Target, a bacterial DUF1214 domain-containing protein: MRATPGSSRPSPRHRAMFRRRAGGGSLYWFTAHDREGEYLDGARDYTLTVPLPAPAALFWSVTVYDALTRSQILTDQNLAALRSLFELTAAPDATEITLRFGPEQPADGPDRWIKTIPGRGWFAYLRLYGPTEPAFDGTWRPGDVTAG

Starting binder, a 126-residue nanobody (VHH): EVQLLESGGGEVQPGGSLRLSCAASGFTFSDYDMSWYRQAPGKQREWVSTINFFGPPDYAESVKGRFTISRDNAKNTLYLQMSSLRAEDTAVYYCAARRVVDGMMYNHDEEEYQYWGQGTLVTVKP

Folding the sequences together gives this model.
Amino acid sequence: MRATPGSSRPSPRHRAMFRRRAGGGSLYWFTAHDREGEYLDGARDYTLTVPLPAPAALFWSVTVYDALTRSQILTDQNLAALRSLFELTAAPDATEITLRFGPEQPADGPDRWIKTIPGRGWFAYLRLYGPTEPAFDGTWRPGDVTAG
Amino acid sequence: EVQLLESGGGEVQPGGSLRLSCAASGFTFSDYDMSWYRQAPGKQREWVSTINFFGPPDYAESVKGRFTISRDNAKNTLYLQMSSLRAEDTAVYYCAARRVVDGMMYNHDEEEYQYWGQGTLVTVKP
């Protein structure tokens, strides 16, 4: 149901006809919870599916942070972020890409995976650099973080 | 009651520097994204810089490399270090705070910000 006449104002979720402001900036998405509403646990495996193309004219990334220290996660993998220009390349016609998080490397290899720390909570931060129109009109969002 | 109180404005010569502060109270500062906006006479208010509650800052293109946003959560204070100031930086500078909701998308639109300060004037002499 849409807002009533005369009382409508654009909101962050309903930004029809928006123009990106001169001077740039990013669009952000953050979560510390899985689809079931549970805090993200470094001992468990998770996936995040991102619809493609992501509406970022420059690039986009997902970075993992330690929930307690609020610093980028530090593990022996030495990798806290997956970036569209590097770790997240996809076929030209791909309609999505799936990122993986967990304490052990996935069975099919280390691609698109960030190692997490058992006993530590974490959160994800997605950032679109140079966001384009679908980022503002409500037609695009990342999927939920899902255990398993 | 929420308050955001900006200070540090004043007159400065071109090429000079100023440090703005924004003292916050009435909310859990460490849980909020903080931003600076500015409004020159006769112009619309524009976004300058954001520092989220946990991570890296972001800047408008017009100020990248010249301005540095920072925060001190122990003192509930937001800062803007401005250098290489130019006449076009003359404006009233506003501090703003937004609560980040898990799973929501955010940009730099003013309507995302719940709390605003009254502003501090920066004048860069011609």

The site centred on a target strand running from Leu27 to Thr31, flanked by loop residues such as Ser26 and His33. It extended to an aromatic patch (Tyr65, Phe123 and Tyr125), the basic residues Arg70 and Arg127, and the rings of Phe136 and Trp140. Numbering is sequential along each chain and follows no antibody scheme.

Nothing was measured: all structures and effects on binding were computed predictions. Each design was made from and compared with the template, the best binder up to that point.

## Design 1: F53M

Phe53, in the binder's CDR2, rested against target Phe30 and Arg70. Placed in the template, F53M seemed unfavorable to predicted binding and was dropped. Methionine reached Phe30 but not Arg70, and hydrogen bonds from binder Asn52 to target Tyr125 and binder Asp102 to target Thr31 disappeared. In this template, the ring may have helped position other contacts.

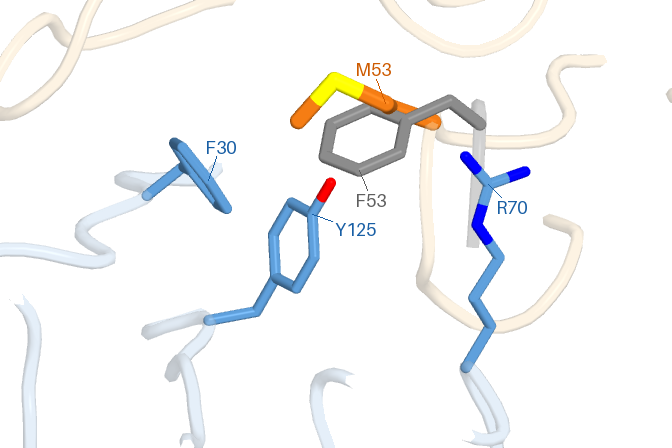
F53M is shown with the old side chain in gray, the new one in orange, and target Phe30, Arg70 and Tyr125 in blue. Throughout, dashed lines are the polar contacts of just the one model drawn; only those that persist from model to model count as bonds in the text.

## Design 2: D58I

Asp58 in CDR2 hydrogen-bonded to target Ser26 and Tyr28 and formed a salt bridge with Arg127. With D58I in place, modelled binding was far weaker than for the template, so aspartate stayed. Isoleucine only grazed Ser26 and Arg127, and the binder shifted, losing packing against target Gly25, Phe136 and Trp140 while gaining some elsewhere. A nonpolar side chain probably left this polar, charged spot unsatisfied.

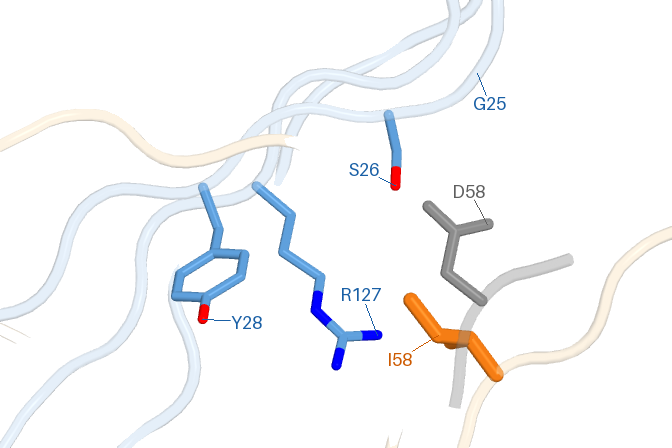
D58I is shown with target Gly25, Ser26, Tyr28 and Arg127.

## Design 3: F54Y and M104D

Phe54 in CDR2 lay against the target's aromatic patch and Arg70, while Met104 in CDR3 skimmed target Tyr28 to Phe30. With F54Y and M104D installed, the nanobody was predicted to be a far inferior binder, and neither was kept. Tyr54 lacked the contacts with target Tyr65 and Tyr125, Asp104 remained peripheral, and binder Asp31 lost its salt bridge to Arg70. Added polarity near aromatic surfaces may have been costly at either position.

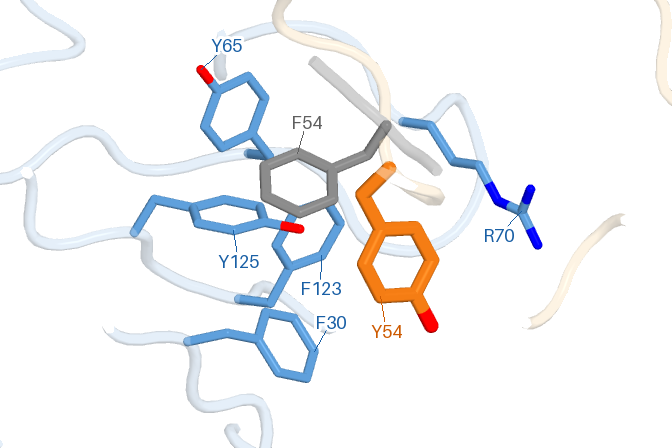
F54Y is shown with target Phe30, Tyr65, Arg70, Phe123 and Tyr125.

## Design 4: H108G

His108 in CDR3 touched target Gly25 and Tyr28 and hydrogen-bonded to the Ser26 backbone. H108G appeared to favor binding in the model, and this design became the template. Glycine made no lasting contact, but the binder resettled with its Met104 against target Leu27, Trp29 and Trp140, giving up some other CDR3 contacts. Removing the side chain may have freed the loop to fit better.

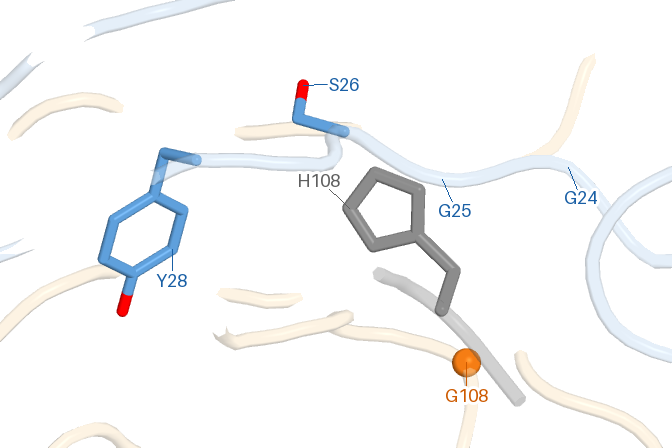
H108G is shown beside target Gly24, Gly25, Ser26 and Tyr28.

## Design 5: D102W

Asp102 in CDR3 hydrogen-bonded to target Thr31 and His33 and to the backbone of Ala32 and His33. With D102W in place, computed binding was much weaker, and the template stood. Tryptophan lay against target Pro10, Phe30, Thr31 and Ala32 but made none of those bonds. Nonpolar contact apparently could not compensate for the polar network.

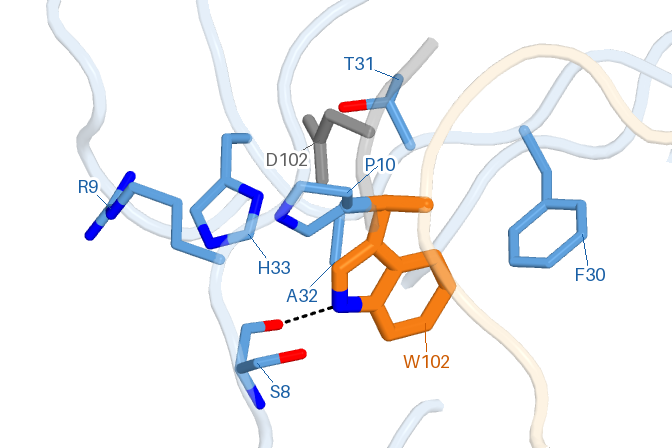
D102W is shown with target Pro10 and Phe30 to His33.

## Design 6: E111S

Glu111 in CDR3 only brushed target Arg13. With E111S installed, the nanobody was expected to be an equivalent binder, and the template was unchanged. Serine had no persistent partner, suggesting that the glancing contact had contributed little.

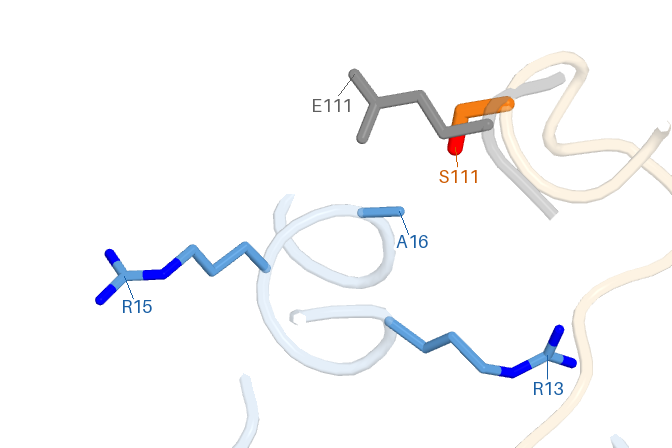
E111S is shown near target Arg13, Arg15 and Ala16.

## Design 7: R98A

Arg98 in CDR3 hydrogen-bonded to target Tyr28. R98A seemed inconsequential for predicted binding and was not adopted. Alanine did not engage the target, but binder Asn107 gained a hydrogen bond to the backbone of target Ser26. The lost bond was perhaps minor, or offset by the new one.

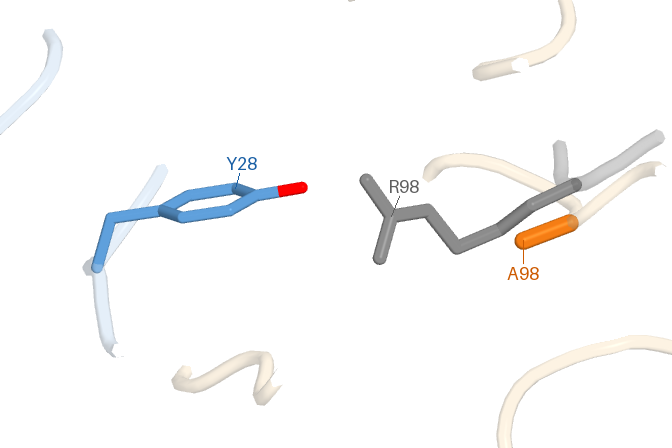
R98A is shown with target Tyr28.

## Design 8: D102S and N107H

In CDR3, Asp102 bonded to target Thr31 through His33, and Asn107 paired backbone to backbone with target Ser26. With D102S and N107H in place, predicted binding was weaker than for the template, and both were discarded. Ser102 merely touched Thr31, whereas His107 kept the backbone bond and added contact with target Tyr28. Loss of the aspartate's hydrogen bonds was the likelier cause, although neither replacement was tested alone.

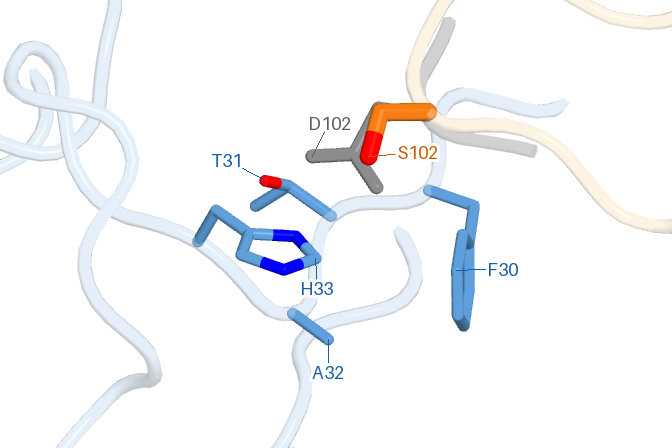
D102S is shown with target Phe30, Thr31, Ala32 and His33.

## Design 9: F54W and G103F

Binder Phe54 sat on the target's aromatic patch, and Gly103 in CDR3 shared a backbone hydrogen bond with target Phe30. With F54W and G103F installed, the design was modelled as a much poorer binder and was set aside. It could not be placed reliably on the target, so no contacts explained the result. Either larger side chain might have crowded a close-fitting position.

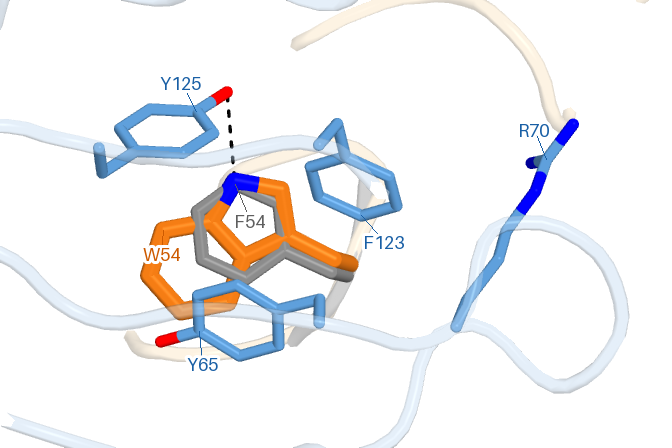
F54W is shown with target Tyr65, Arg70, Phe123 and Tyr125.

## Design 10: M104L

Binder Met104 nestled against target Leu27, Trp29 and Trp140. M104L appeared to make little difference to computed binding, and methionine stayed. Leucine retained only the Trp29 contact, suggesting that partial hydrophobic coverage was enough here.

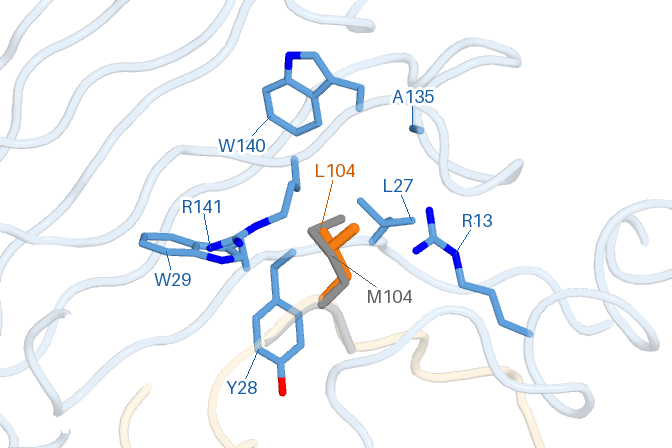
M104L is shown with target residues including Leu27, Trp29 and Trp140.

## Design 11: D109N

Asp109 in CDR3 had no stable contact with the target. With D109N in place, predicted binding was about the same as for the template, which was retained. Asparagine likewise found no partner, though the binder moved and its Met104 left target Trp140. The charge seemed dispensable in this template.

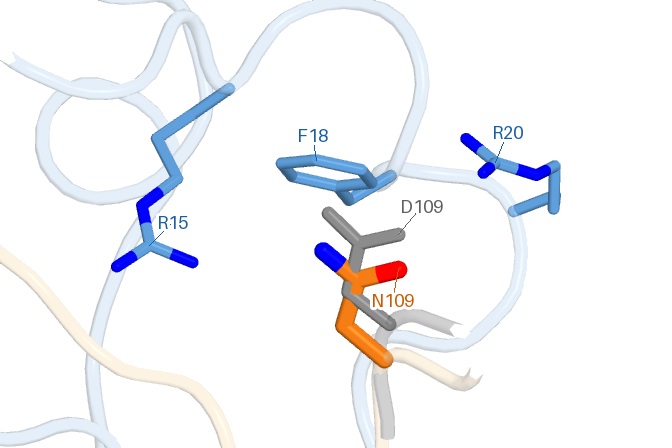
D109N is shown near target Arg15, Phe18 and Arg20.

## Design 12: D102F

Binder Asp102 still held its hydrogen bonds to target Thr31, Ala32 and His33. With D102F installed, the nanobody was predicted to be an inferior binder, so aspartate remained. Phenylalanine covered target Phe30 through His33 without hydrogen bonding. As with tryptophan and serine, contact alone seemed a poor substitute for a carboxylate able to accept bonds from side chains and backbone.

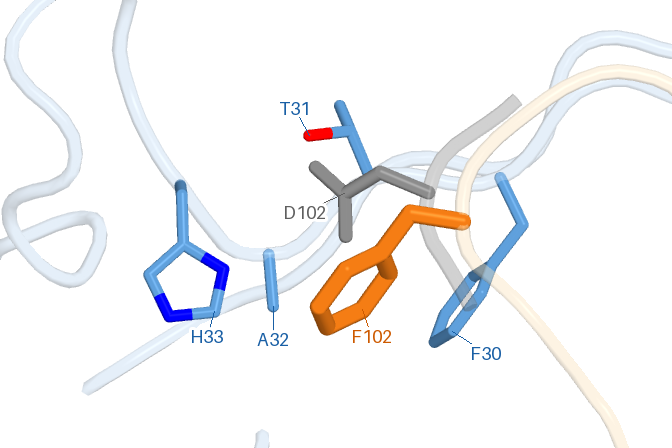
D102F is shown with target Phe30, Thr31, Ala32 and His33.

## Design 13: M104V and Y106H

In CDR3, Met104 contacted target Leu27, Trp29 and Trp140, while Tyr106 lay against target Leu27 and Phe136 and hydrogen-bonded to the Gly24 backbone. Together, M104V and Y106H seemed neutral for modelled binding and were not carried forward. The binder shifted and Val104 kept only Leu27, but His106 reproduced the tyrosine's contacts. A hydrophobic residue and a polar ring apparently sufficed at these positions.

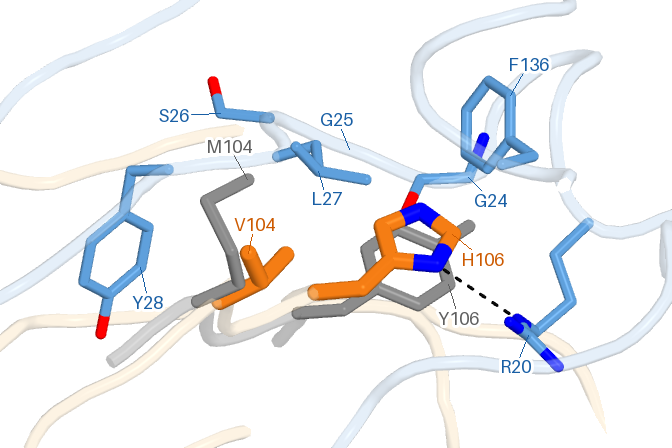
Y106H and M104V are shown with target residues including Gly24, Leu27 and Phe136.

## Design 14: P57T and R99E

Neither Pro57 in CDR2 nor Arg99 in CDR3 touched the target consistently. With P57T and R99E in place, predicted binding was stronger, and both joined H108G in the template. The new residues also lacked steady partners, although the binder shifted and its Tyr106 met target Arg19. These contacts did not explain the gain, which might reflect backbone freedom, a charge better suited to an arginine-rich site, or both.

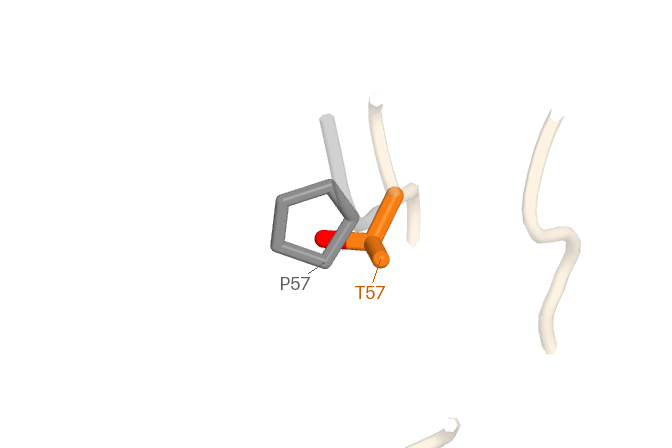
P57T is shown with no target residue near enough to be drawn.

## Design 15: F53M

Binder Phe53 now contacted target Phe123 as well as Phe30 and Arg70. With F53M installed, the design was computed to be a superior binder and became the template. Methionine held both Phe30 and Arg70 this time. As the binder repositioned, its Trp47, Asn52 and Phe54 gained packing against target Ser26, Tyr28 and Phe30, respectively, while some hydrogen bonds to Ser26 and Tyr28 were lost. The contrast with Design 1 suggested that the intervening replacements had changed how the flexible side chain could fit.

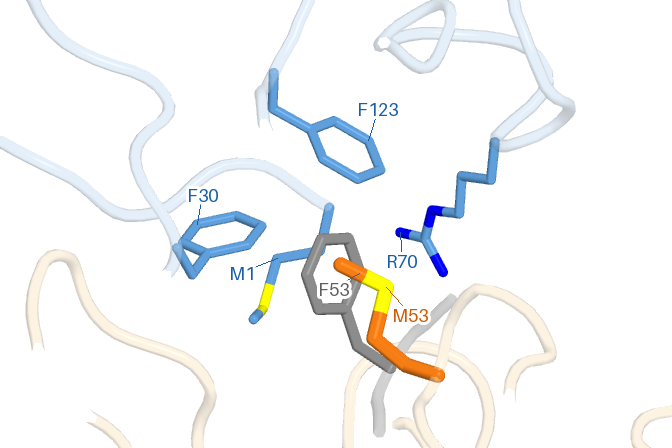
F53M is shown with target Met1, Phe30, Arg70 and Phe123.

## Design 16: E112D

Glu112 in CDR3 lay against target Arg9 and formed a salt bridge with Arg20. E112D appeared unfavorable to predicted binding and was not kept. Aspartate lost both interactions and only grazed target Arg13, while binder Phe54 took over from Met53 against target Arg70. With the charge unchanged, shorter reach was the probable cause.

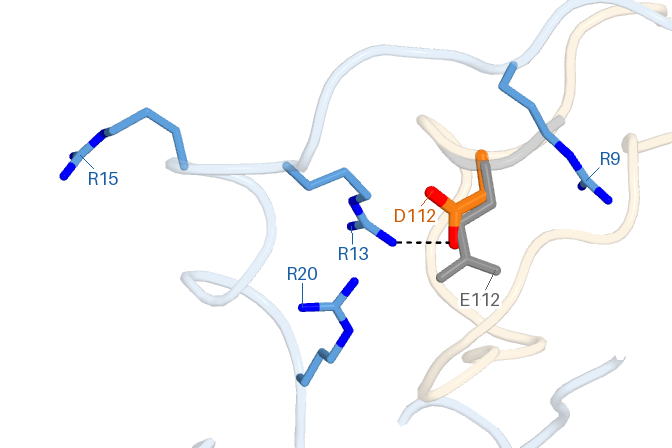
E112D is shown with target Arg9, Arg13, Arg15 and Arg20.

## The resulting binder

Design 15, carrying F53M, P57T, R99E and H108G, was the best overall. It had a confidently modelled interface and was predicted to bind far better than the starting nanobody.

Its sequence: EVQLLESGGGEVQPGGSLRLSCAASGFTFSDYDMSWYRQAPGKQREWVSTINMFGPTDYAESVKGRFTISRDNAKNTLYLQMSSLRAEDTAVYYCAAREVVDGMMYNGDEEEYQYWGQGTLVTVKP

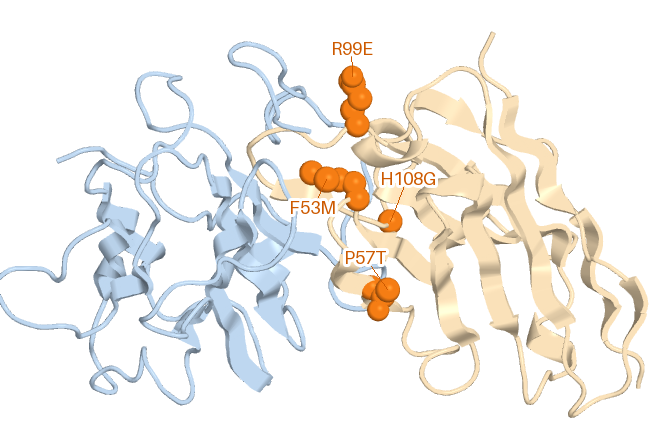
The whole complex is shown with the target in pale blue, the binder in pale orange, and side chains differing from the start as orange spheres.

The predictions favored a CDR3 that paired with the target backbone, with binder Gly103, Met105 and Asn107 opposite target Phe30, Tyr28 and Ser26. They also favored well-placed acidic side chains: Asp58 at target Ser26 and Arg127, Asp102 at target Thr31 to His33, and Glu112, long enough to reach target Arg20. Nonpolar contact came from binder Phe54 on the aromatic patch, a hydrophobic residue at 104 near target Leu27 and Trp29, and a ring at 106 against target Phe136. Glycine was preferred to histidine at binder position 108, Thr57 and Glu99 helped as a pair, and Met53 helped only after those replacements. Binder positions 98, 109 and 111 tolerated the changes tried, although Asp109 later formed a salt bridge with target Arg20.

The predictions argued against trading the binder's hydrogen-bonded aspartates for hydrophobic bulk or shortening its Glu112. Less certainly, because these replacements came in pairs, they disfavored enlarging binder Phe54 and Gly103 or adding polarity at positions 54 and 104.